Target, KTSC domain-containing protein from Comamonadaceae: MHYDKSLHRDHVKSEAVRSIGYDEREWVLQVRFNNGKLYNYFRVPPHEFHALRGAESIGAYLNREIKPYYEYEEAETEASGG
Starting binder, an antibody Fv with heavy (VH) and light (VL) chains: VH: EVQLVESGGGLIQPGGSLRLSCVVSGFTFDNSFTSWIRQAPGKGLEWVSVIAAGGGTFYADSVKGRFTISRDSSQNTLYLQMNSLRAEDTAVYYCARYSRYKAAWGQGTLVTVSS VL: DIQMTQSPSPLSASVGDRVTITCQASQDIGSFLNWYQQKPGKAPKLLIHDASSLQAGVPSRFSGSGSGTDFTFTISSLQPEDIATYYCQQRNPFSQTFGGGTKVEIK

Co-folded model of the target and the binder:
Amino acid sequence: MHYDKSLHRDHVKSEAVRSIGYDEREWVLQVRFNNGKLYNYFRVPPHEFHALRGAESIGAYLNREIKPYYEYEEAETEASGG
Amino acid sequence: EVQLVESGGGLIQPGGSLRLSCVVSGFTFDNSFTSWIRQAPGKGLEWVSVIAAGGGTFYADSVKGRFTISRDSSQNTLYLQMNSLRAEDTAVYYCARYSRYKAAWGQGTLVTVSS
Amino acid sequence: DIQMTQSPSPLSASVGDRVTITCQASQDIGSFLNWYQQKPGKAPKLLIHDASSLQAGVPSRFSGSGSGTDFTFTISSLQPEDIATYYCQQRNPFSQTFGGGTKVEIK
């Protein structure tokens, strides 16, 4: 079973990350990387998303606090970036 | 098909150490949480430890500092190293695989901690 | 650790009765709660994931509801094969603590 929604995402300044979005109802963090790939991270509490969004380095926070812990899957690539 | 098979249980004295193994198939560690859960004779289920999909580890308060969860992807094996064992650690130990939509459990291995 | 308070325990009911089991979490766990059935000598079997989603092959008489801290599991019409112990388990976000269990028996 997949998470198939395309979320609104805000662009960020990062060497690795283009944009991040969050589904507060389902607790899904959606990340568009600068290489074009789109990932869903599951069961991410709202406070973790807010910490990511407010981090000095979003890429570093993602690598340190998100990727080692949360279940994830690559989403289908959208026709246009966001 | 997902399968999990525990081994390594046995009789051990208090203060001793034991390592449990869980040989897995039908999934990769990268996309699943894998856990140890125990059940003392006649008692309920108690979560012990988990490795998250990305490799982060977490422990129940009752075992922190004494137990270590680890995995070896080349051997398809999850481990639980149990040190400083106590009588209250006596239980059947299950390994389990979780994703958002699925859970699979092994049949368990008995650990008895007794003088 | 998140505490899960499960009630009742035990529970006696007649075949055909509606059975209701509740779990209360010590903090908001979203909807990340599983329900399991365990029969003697067997590993637990997942019935419901994410509070309300039935596993494939699980009869429709089983259902679950709730979010936040309060969760309910229901068997709409108890059958003889439903005699078992039932557990809730939270998974928010990483720990996986269980309720104390509810042993369901036939009167």

Residue numbers run sequentially along each chain, so they differ from the usual antibody schemes. Structures and outcomes here are computed, not measured; as model predictions, they may not match what an experiment would show.

The site on the target is mostly loop: Met1 and His2 at the N-terminus, Arg25 and Glu26, Arg43, and the stretch from Lys67 to Glu71. Strand residues Trp27, Phe42, Tyr72 and Glu73 and helix residue Glu48 complete it. It is rich in aromatic rings and mixes basic residues with acidic ones.

In the starting model, the heavy chain covers the 67–71 stretch and Met1. Gly54, Gly55 and Gly56 in CDR-H2 pair backbone to backbone with target Pro68, Ala52 and Phe58 rest on Tyr69, and CDR-H3 brings Arg100 to Glu71 and Tyr101 to Met1. The light chain covers the rest: Phe32 lies against Trp27 and Arg43, Asn92 against Trp27, and Pro93 and Phe94 against the tyrosines. Light Arg91 hydrogen-bonds Arg43 through its backbone, with its own positive charge close by. Each round below tests one or more substitutions on the parent sequence, meaning the best design so far.

With light Gly30Asn, the predicted affinity of the binder for the target rises by a large margin, and the substitution joins the parent sequence. Position 30 is in CDR-L1, where glycine hardly reaches Trp27. The asparagine side chain hydrogen-bonds the backbone of target Arg25 and lies against Trp27. The likely reason is this added polar contact, which seems to outweigh the loss of heavy Gly54's backbone bond to Pro68.

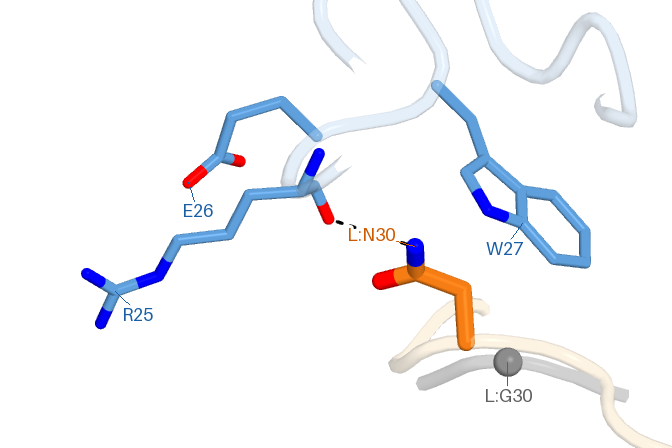
Close-up of light Gly30Asn, with the old residue in gray, the new one in orange and target residues Arg25, Glu26 and Trp27 in blue. These views use one predicted model apiece and draw its polar contacts as dashes; some don't hold up in repeat predictions, and the text doesn't count them.

Against the target, the heavy Gly56Leu form is predicted to perform far worse than the parent sequence, which stays unchanged. This CDR-H2 glycine pairs with the backbone of Pro68. Leucine gives up that bond for side-chain contact with Pro68 and Tyr69. Elsewhere, heavy Arg100 leaves Glu71 and forms a salt bridge with Glu26, while heavy Ala52 loses Tyr69 and light Asp28 loses Trp27. The added bulk probably disturbs a close backbone contact.

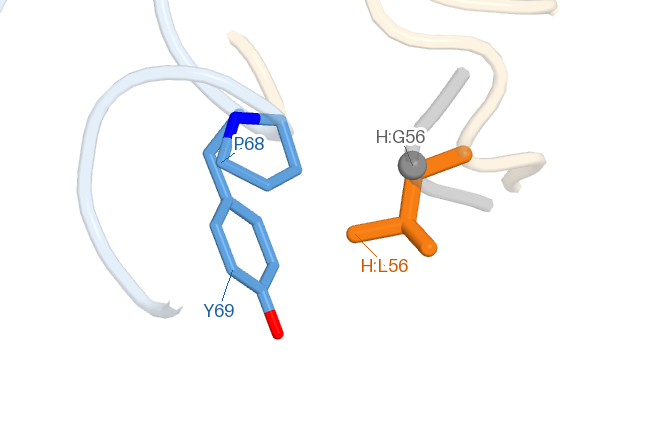
Close-up of heavy Gly56Leu beside target residues Pro68 and Tyr69.

The light Asn30Phe mutation is predicted to compromise affinity for the target severely, so asparagine stays. The parent side chain bonds to the backbone of Arg25 and touches Trp27; the model cannot place the phenylalanine reliably. An aromatic ring might seem a natural partner for Trp27, but it cannot replace asparagine's hydrogen bond, which may be the reason for the loss.

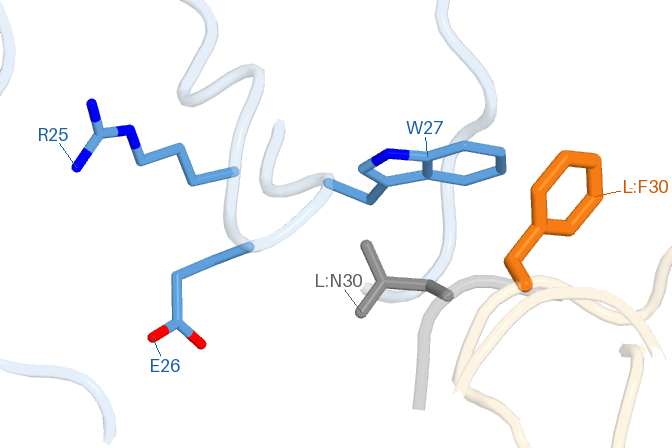
Close-up of light Asn30Phe near target residues Arg25, Glu26 and Trp27.

Bottom line on light Phe32Met: much poorer predicted binding, and the parent sequence is kept. In CDR-L1, methionine still touches both Trp27 and Arg43, just as phenylalanine does. The one contact lost is elsewhere, between heavy Arg100 and Glu71. The contacts therefore do not account for so large a drop, though the missing aromatic ring is a plausible cause.

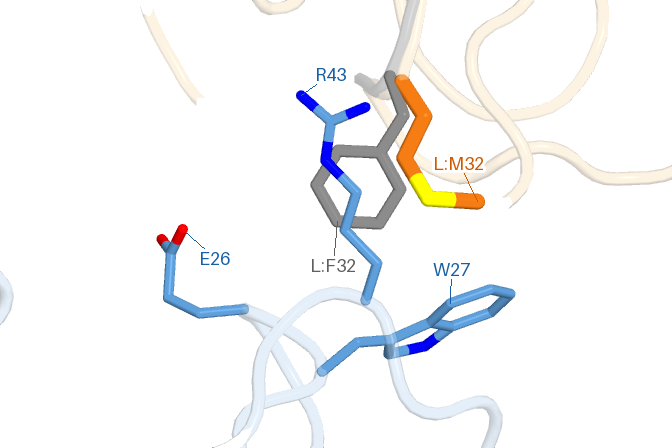
Close-up of light Phe32Met with target residues Glu26, Trp27 and Arg43.

Record for light Pro93Glu. Predicted outcome: large loss of affinity, and proline stays. In CDR-L3, Pro93 lies against target Arg43 and Tyr70. Glutamate could in principle attract Arg43, yet the model gives it no dependable position. Losing a nonpolar surface against Tyr70 may explain the result, but this is tentative.

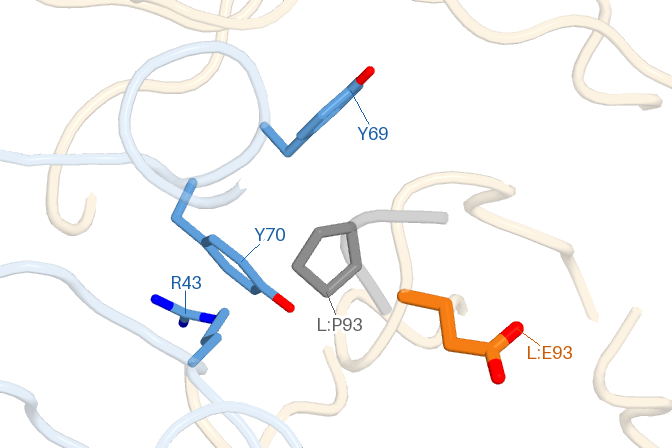
Close-up of light Pro93Glu with target residues Arg43, Tyr69 and Tyr70.

Scored the variant with heavy Thr57Ile and heavy Ser99Asn together; predicted verdict: beneficial, a plain gain. Both substitutions enter the parent sequence. Neither position changes its own contacts much: residue 57 in CDR-H2 only grazes Tyr69, and residue 99 in CDR-H3 only grazes Glu71, before and after. What appears is a salt bridge between neighboring heavy Arg100 and Glu71. That pairing of opposite charges may help, but the credit cannot be divided between the two substitutions.

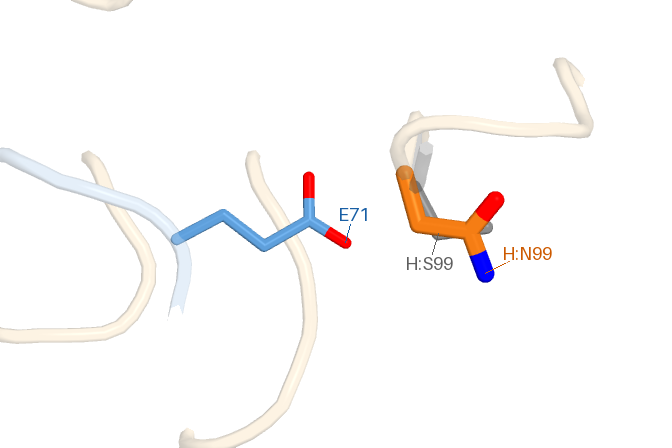
Close-up of heavy Ser99Asn next to target residue Glu71.

With heavy Phe58Leu, the predicted affinity of the binder stays about where it was, and the substitution is not adopted. Phe58, in CDR-H2, lies against target Tyr69, whereas leucine has no steady contact with the target. The ring's contact with Tyr69 apparently contributes little.

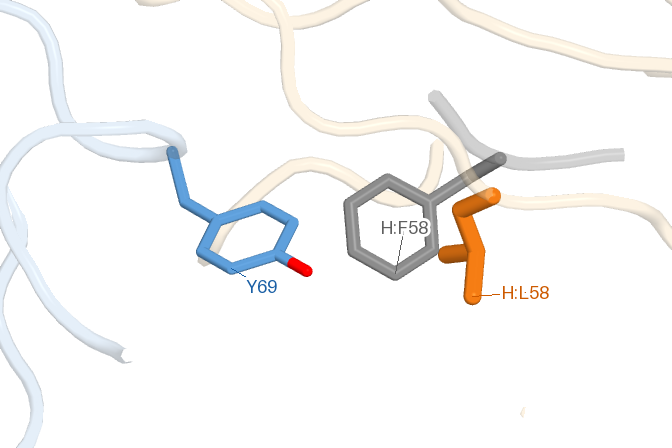
Close-up of heavy Phe58Leu with target residue Tyr69.

Against the target, the heavy Gly54Tyr form is predicted to perform far worse than the parent sequence, so the glycine remains. It sits in CDR-H2 with only light contact to Lys67 and Pro68. Tyrosine gains contact with Pro68 and Tyr72, and a hydrogen bond to Tyr72. Meanwhile heavy Arg100 loses its salt bridges to Glu71 and Glu73. A bulky side chain here probably costs more than its new contacts return.

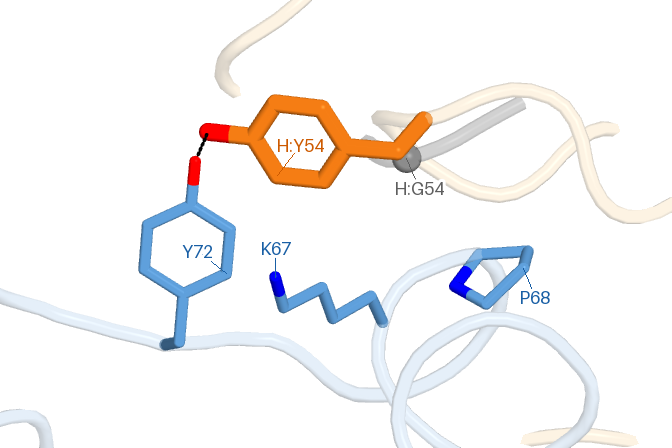
Close-up of heavy Gly54Tyr with target residues Lys67, Pro68 and Tyr72.

The heavy Gly56Ser mutation is predicted to compromise affinity for the target, and the parent sequence stands. Serine keeps the backbone pairing with Pro68 and even adds contact with Pro68 and Tyr69. The contacts do not explain the loss. Perhaps any side chain is unwelcome at this close approach, even one as small as serine's.

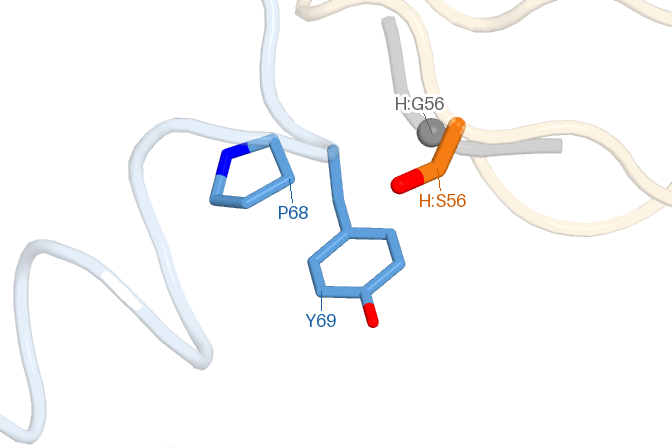
Close-up of heavy Gly56Ser with target residues Pro68 and Tyr69.

Bottom line on heavy Phe58Trp with heavy Arg100Ile: poorer predicted binding, and neither is carried forward. Tryptophan at 58 loses the steady contact with Tyr69. At 100, in CDR-H3, arginine has salt bridges to Glu71 and Glu73 and backbone hydrogen bonds to Arg43 and Glu71. Isoleucine keeps the backbone bond to Glu71 and touches Met1, Phe42 and Glu71, but it has no charge to offer the glutamates. That is a likely cause, though the pair does not separate the two effects.

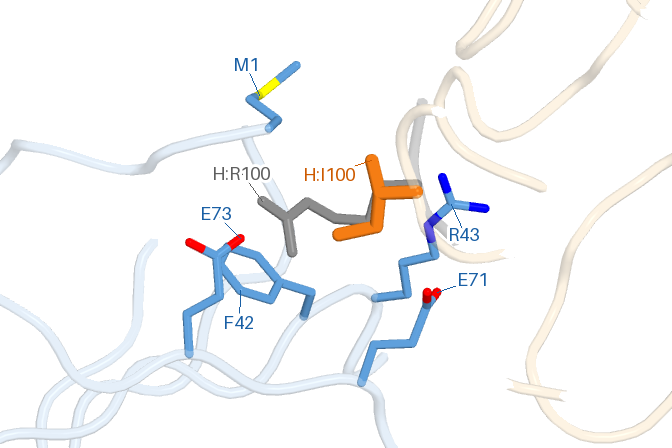
Close-up of heavy Arg100Ile with target residues Met1, Phe42, Arg43, Glu71 and Glu73.

Record for light Arg91Gly. Predicted outcome: a plain gain of affinity, and glycine joins the parent sequence. In CDR-L3, residue 91 hydrogen-bonds target Arg43 through its backbone, and glycine preserves that bond. What goes is a positive side chain close to another positive one, so relief of charge repulsion is the probable reason.

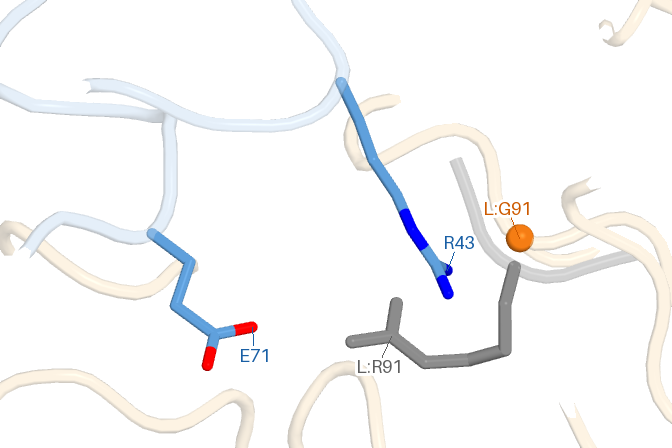
Close-up of light Arg91Gly with target residues Arg43 and Glu71.

Scored the variant with light Asp28Ile and light Phe32Gln; predicted verdict: strongly detrimental, and both are dropped. Both positions are in CDR-L1. Isoleucine loses Asp28's contact with Trp27, while glutamine still touches Trp27 but no longer Arg43. The loss of the aromatic ring at 32 may matter, but the shares of the two substitutions cannot be separated.

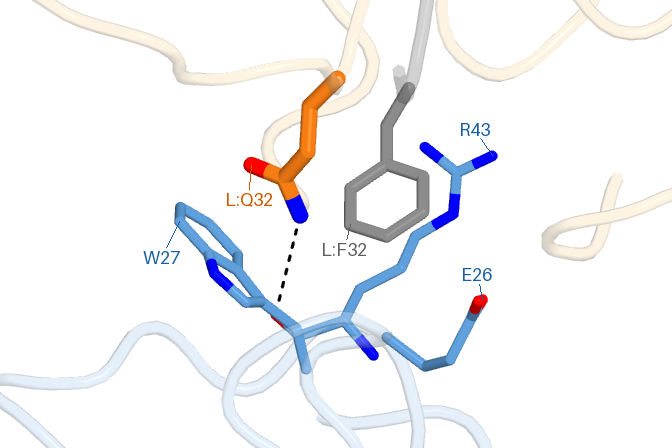
Close-up of light Phe32Gln with target residues Glu26, Trp27 and Arg43.

With light Asp28Leu and light Ile29Phe, the predicted affinity of the binder falls far, and the parent sequence is retained. Asp28 touches Trp27 and Ile29 only grazes it. The model places neither new side chain with confidence, so the contacts offer no firm explanation. Two large nonpolar groups side by side may simply not suit this loop.

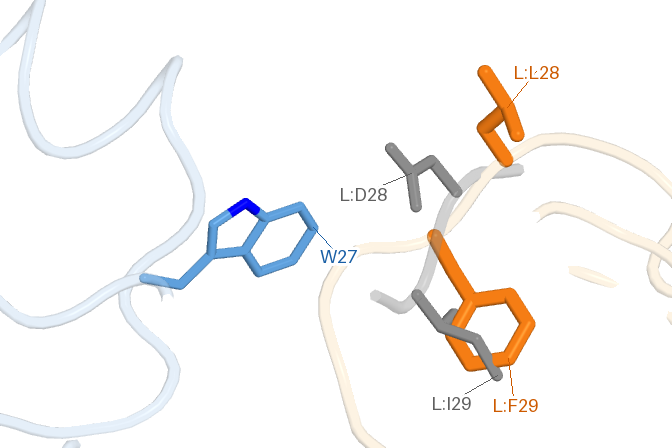
Close-up of light Asp28Leu and light Ile29Phe, the variant laid onto the earlier design's pose, with target residue Trp27.

Against the target, the form with heavy Tyr101Lys and light Gly91Arg is predicted to perform worse than the parent sequence, which is kept. Lysine at 101, in CDR-H3, loses tyrosine's contacts with Met1 and only brushes His2. Arginine at light 91 keeps the backbone bond to Arg43 but brings the like charge back beside it, and heavy Arg100 loses its salt bridge with Glu71. Renewed repulsion is a reasonable suspect, though this pair alone cannot prove it.

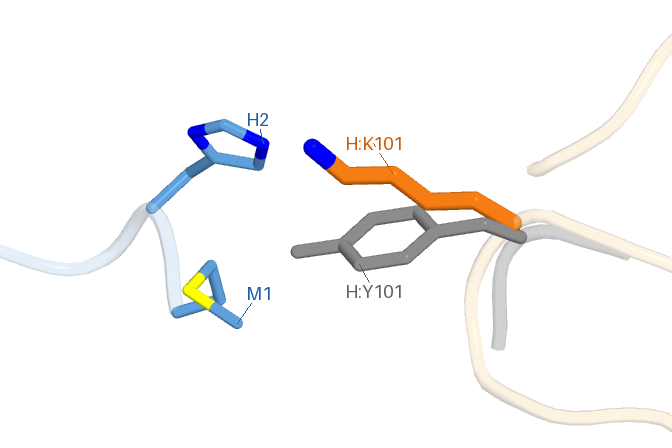
Close-up of heavy Tyr101Lys, from the variant that also carries light Gly91Arg, with target residues Met1 and His2.

The heavy Tyr101Lys mutation, now alone, is predicted to spare affinity for the target: the result is about level, and tyrosine stays. Both side chains hydrogen-bond the backbone of Met1, but only tyrosine also lies against that residue. The retained polar contact may be enough. Since lysine alone costs little, the previous round's loss points toward light Gly91Arg.

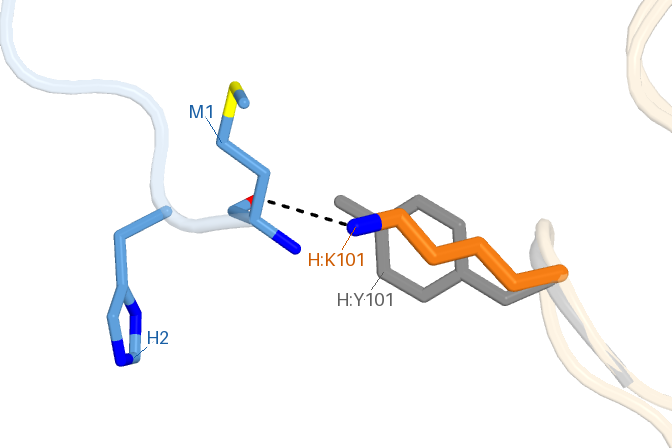
Close-up of heavy Tyr101Lys as a single substitution, with target residues Met1 and His2.

Bottom line on heavy Phe58Ala: predicted binding about unaffected, and the parent sequence does not change. Alanine drops the contact with Tyr69. Around it, heavy Asn31 loses Tyr72 and heavy Ala53 loses Glu71, while heavy Phe33 gains Glu71. As with leucine, removing the ring seems to cost little.

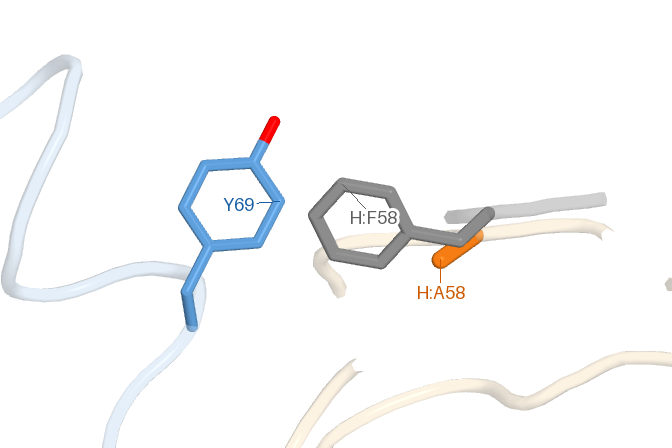
Close-up of heavy Phe58Ala with target residue Tyr69.

Record for heavy Phe29Val with light Ser31Lys. Predicted outcome: no clear change in affinity, and neither is adopted. Heavy residue 29, in CDR-H1, has no steady target contact in either form. In CDR-L1, lysine at 31 forms a salt bridge with target Glu26, a sensible match of charges. Heavy Phe33 also gains Tyr70 and Glu71, but heavy Asn31 loses Tyr72 and heavy Ala53 loses Glu71. Gains and losses may cancel.

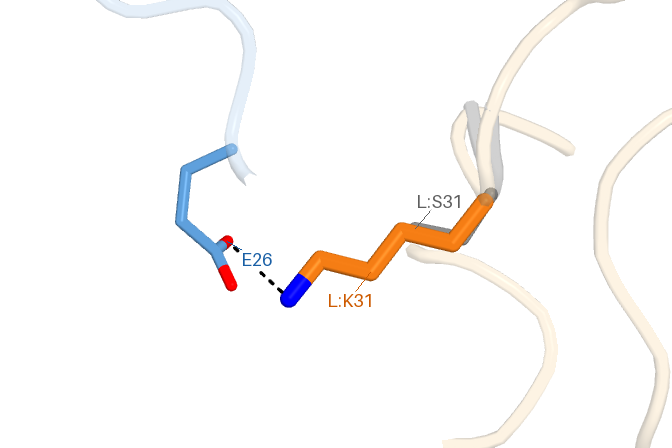
Close-up of light Ser31Lys with target residue Glu26.

Scored the heavy Arg100Glu variant; predicted verdict: detrimental, and arginine stays. Glutamate gives up the salt bridges to Glu71 and Glu73 and the backbone bonds to Arg43 and Glu71, and it only grazes Met1 and Glu71. Heavy Phe33 gains Glu71 and heavy Tyr98 hydrogen-bonds Arg43, without making up the difference. A negative charge facing target glutamates is the likely problem.

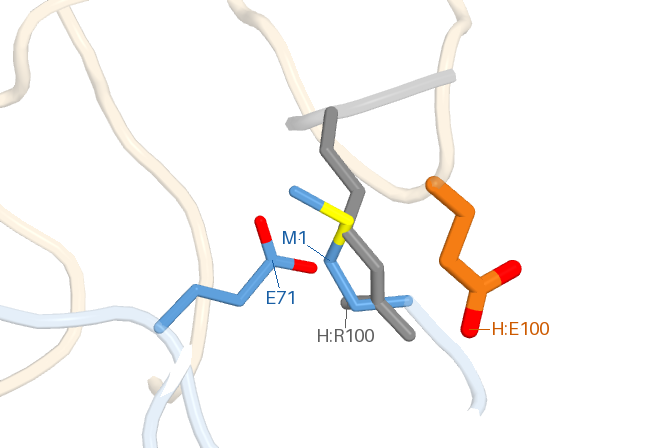
Close-up of heavy Arg100Glu, the old binder laid onto the new pose, with target residues Met1 and Glu71.

The best design overall is therefore the parent sequence left by the light Arg91Gly round. It carries light Gly30Asn, heavy Thr57Ile, heavy Ser99Asn and light Arg91Gly, and its predicted affinity is far better than that of the start.

Final binder, heavy and light chains: VH: EVQLVESGGGLIQPGGSLRLSCVVSGFTFDNSFTSWIRQAPGKGLEWVSVIAAGGGIFYADSVKGRFTISRDSSQNTLYLQMNSLRAEDTAVYYCARYNRYKAAWGQGTLVTVSS VL: DIQMTQSPSPLSASVGDRVTITCQASQDINSFLNWYQQKPGKAPKLLIHDASSLQAGVPSRFSGSGSGTDFTFTISSLQPEDIATYYCQQGNPFSQTFGGGTKVEIK

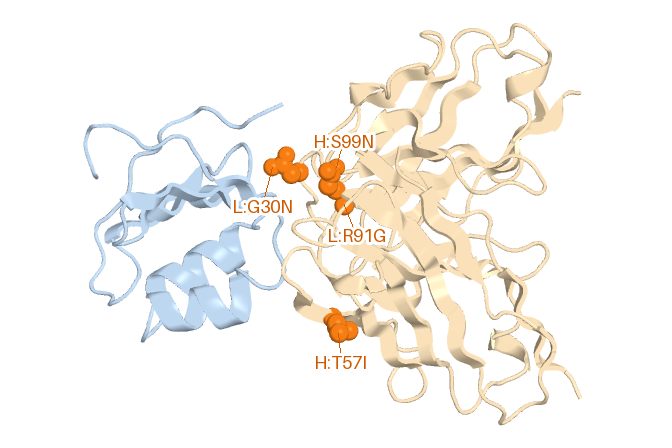
The whole final complex, with the target in pale blue, the binder in pale orange and the side chains that differ from the start as orange spheres.

What this target wants, as far as the predictions favor anything, is a binder that matches its charges and leaves room for close backbone contact. Heavy 100 should be positive, facing Glu71 and Glu73: glutamate there is predicted to hurt, and isoleucine does worse in a pair. Heavy 54 and 56 should stay glycine beside Pro68, since tyrosine at 54 and both leucine and serine at 56 are predicted to lose affinity, even where they add contacts.

On the light chain, position 30 favors a small polar side chain that can reach the backbone of Arg25; asparagine does better than either glycine or phenylalanine. Position 32 favors phenylalanine against Trp27 and Arg43, as methionine fails alone and glutamine fails in a pair. Position 91 is best without a positive charge near Arg43, and position 93 favors proline over glutamate. Asp28 is best left alone, though its replacements were tested only in pairs.

Other positions are forgiving. Heavy 58 tolerates leucine or alanine, and heavy 101 accepts lysine in place of tyrosine, with little predicted change. The benefit of heavy Thr57Ile and Ser99Asn is known only for the two together. The main things to avoid are bulk on the CDR-H2 glycines, like charges facing each other, and the assumption that a design with more contacts will also have the higher predicted affinity.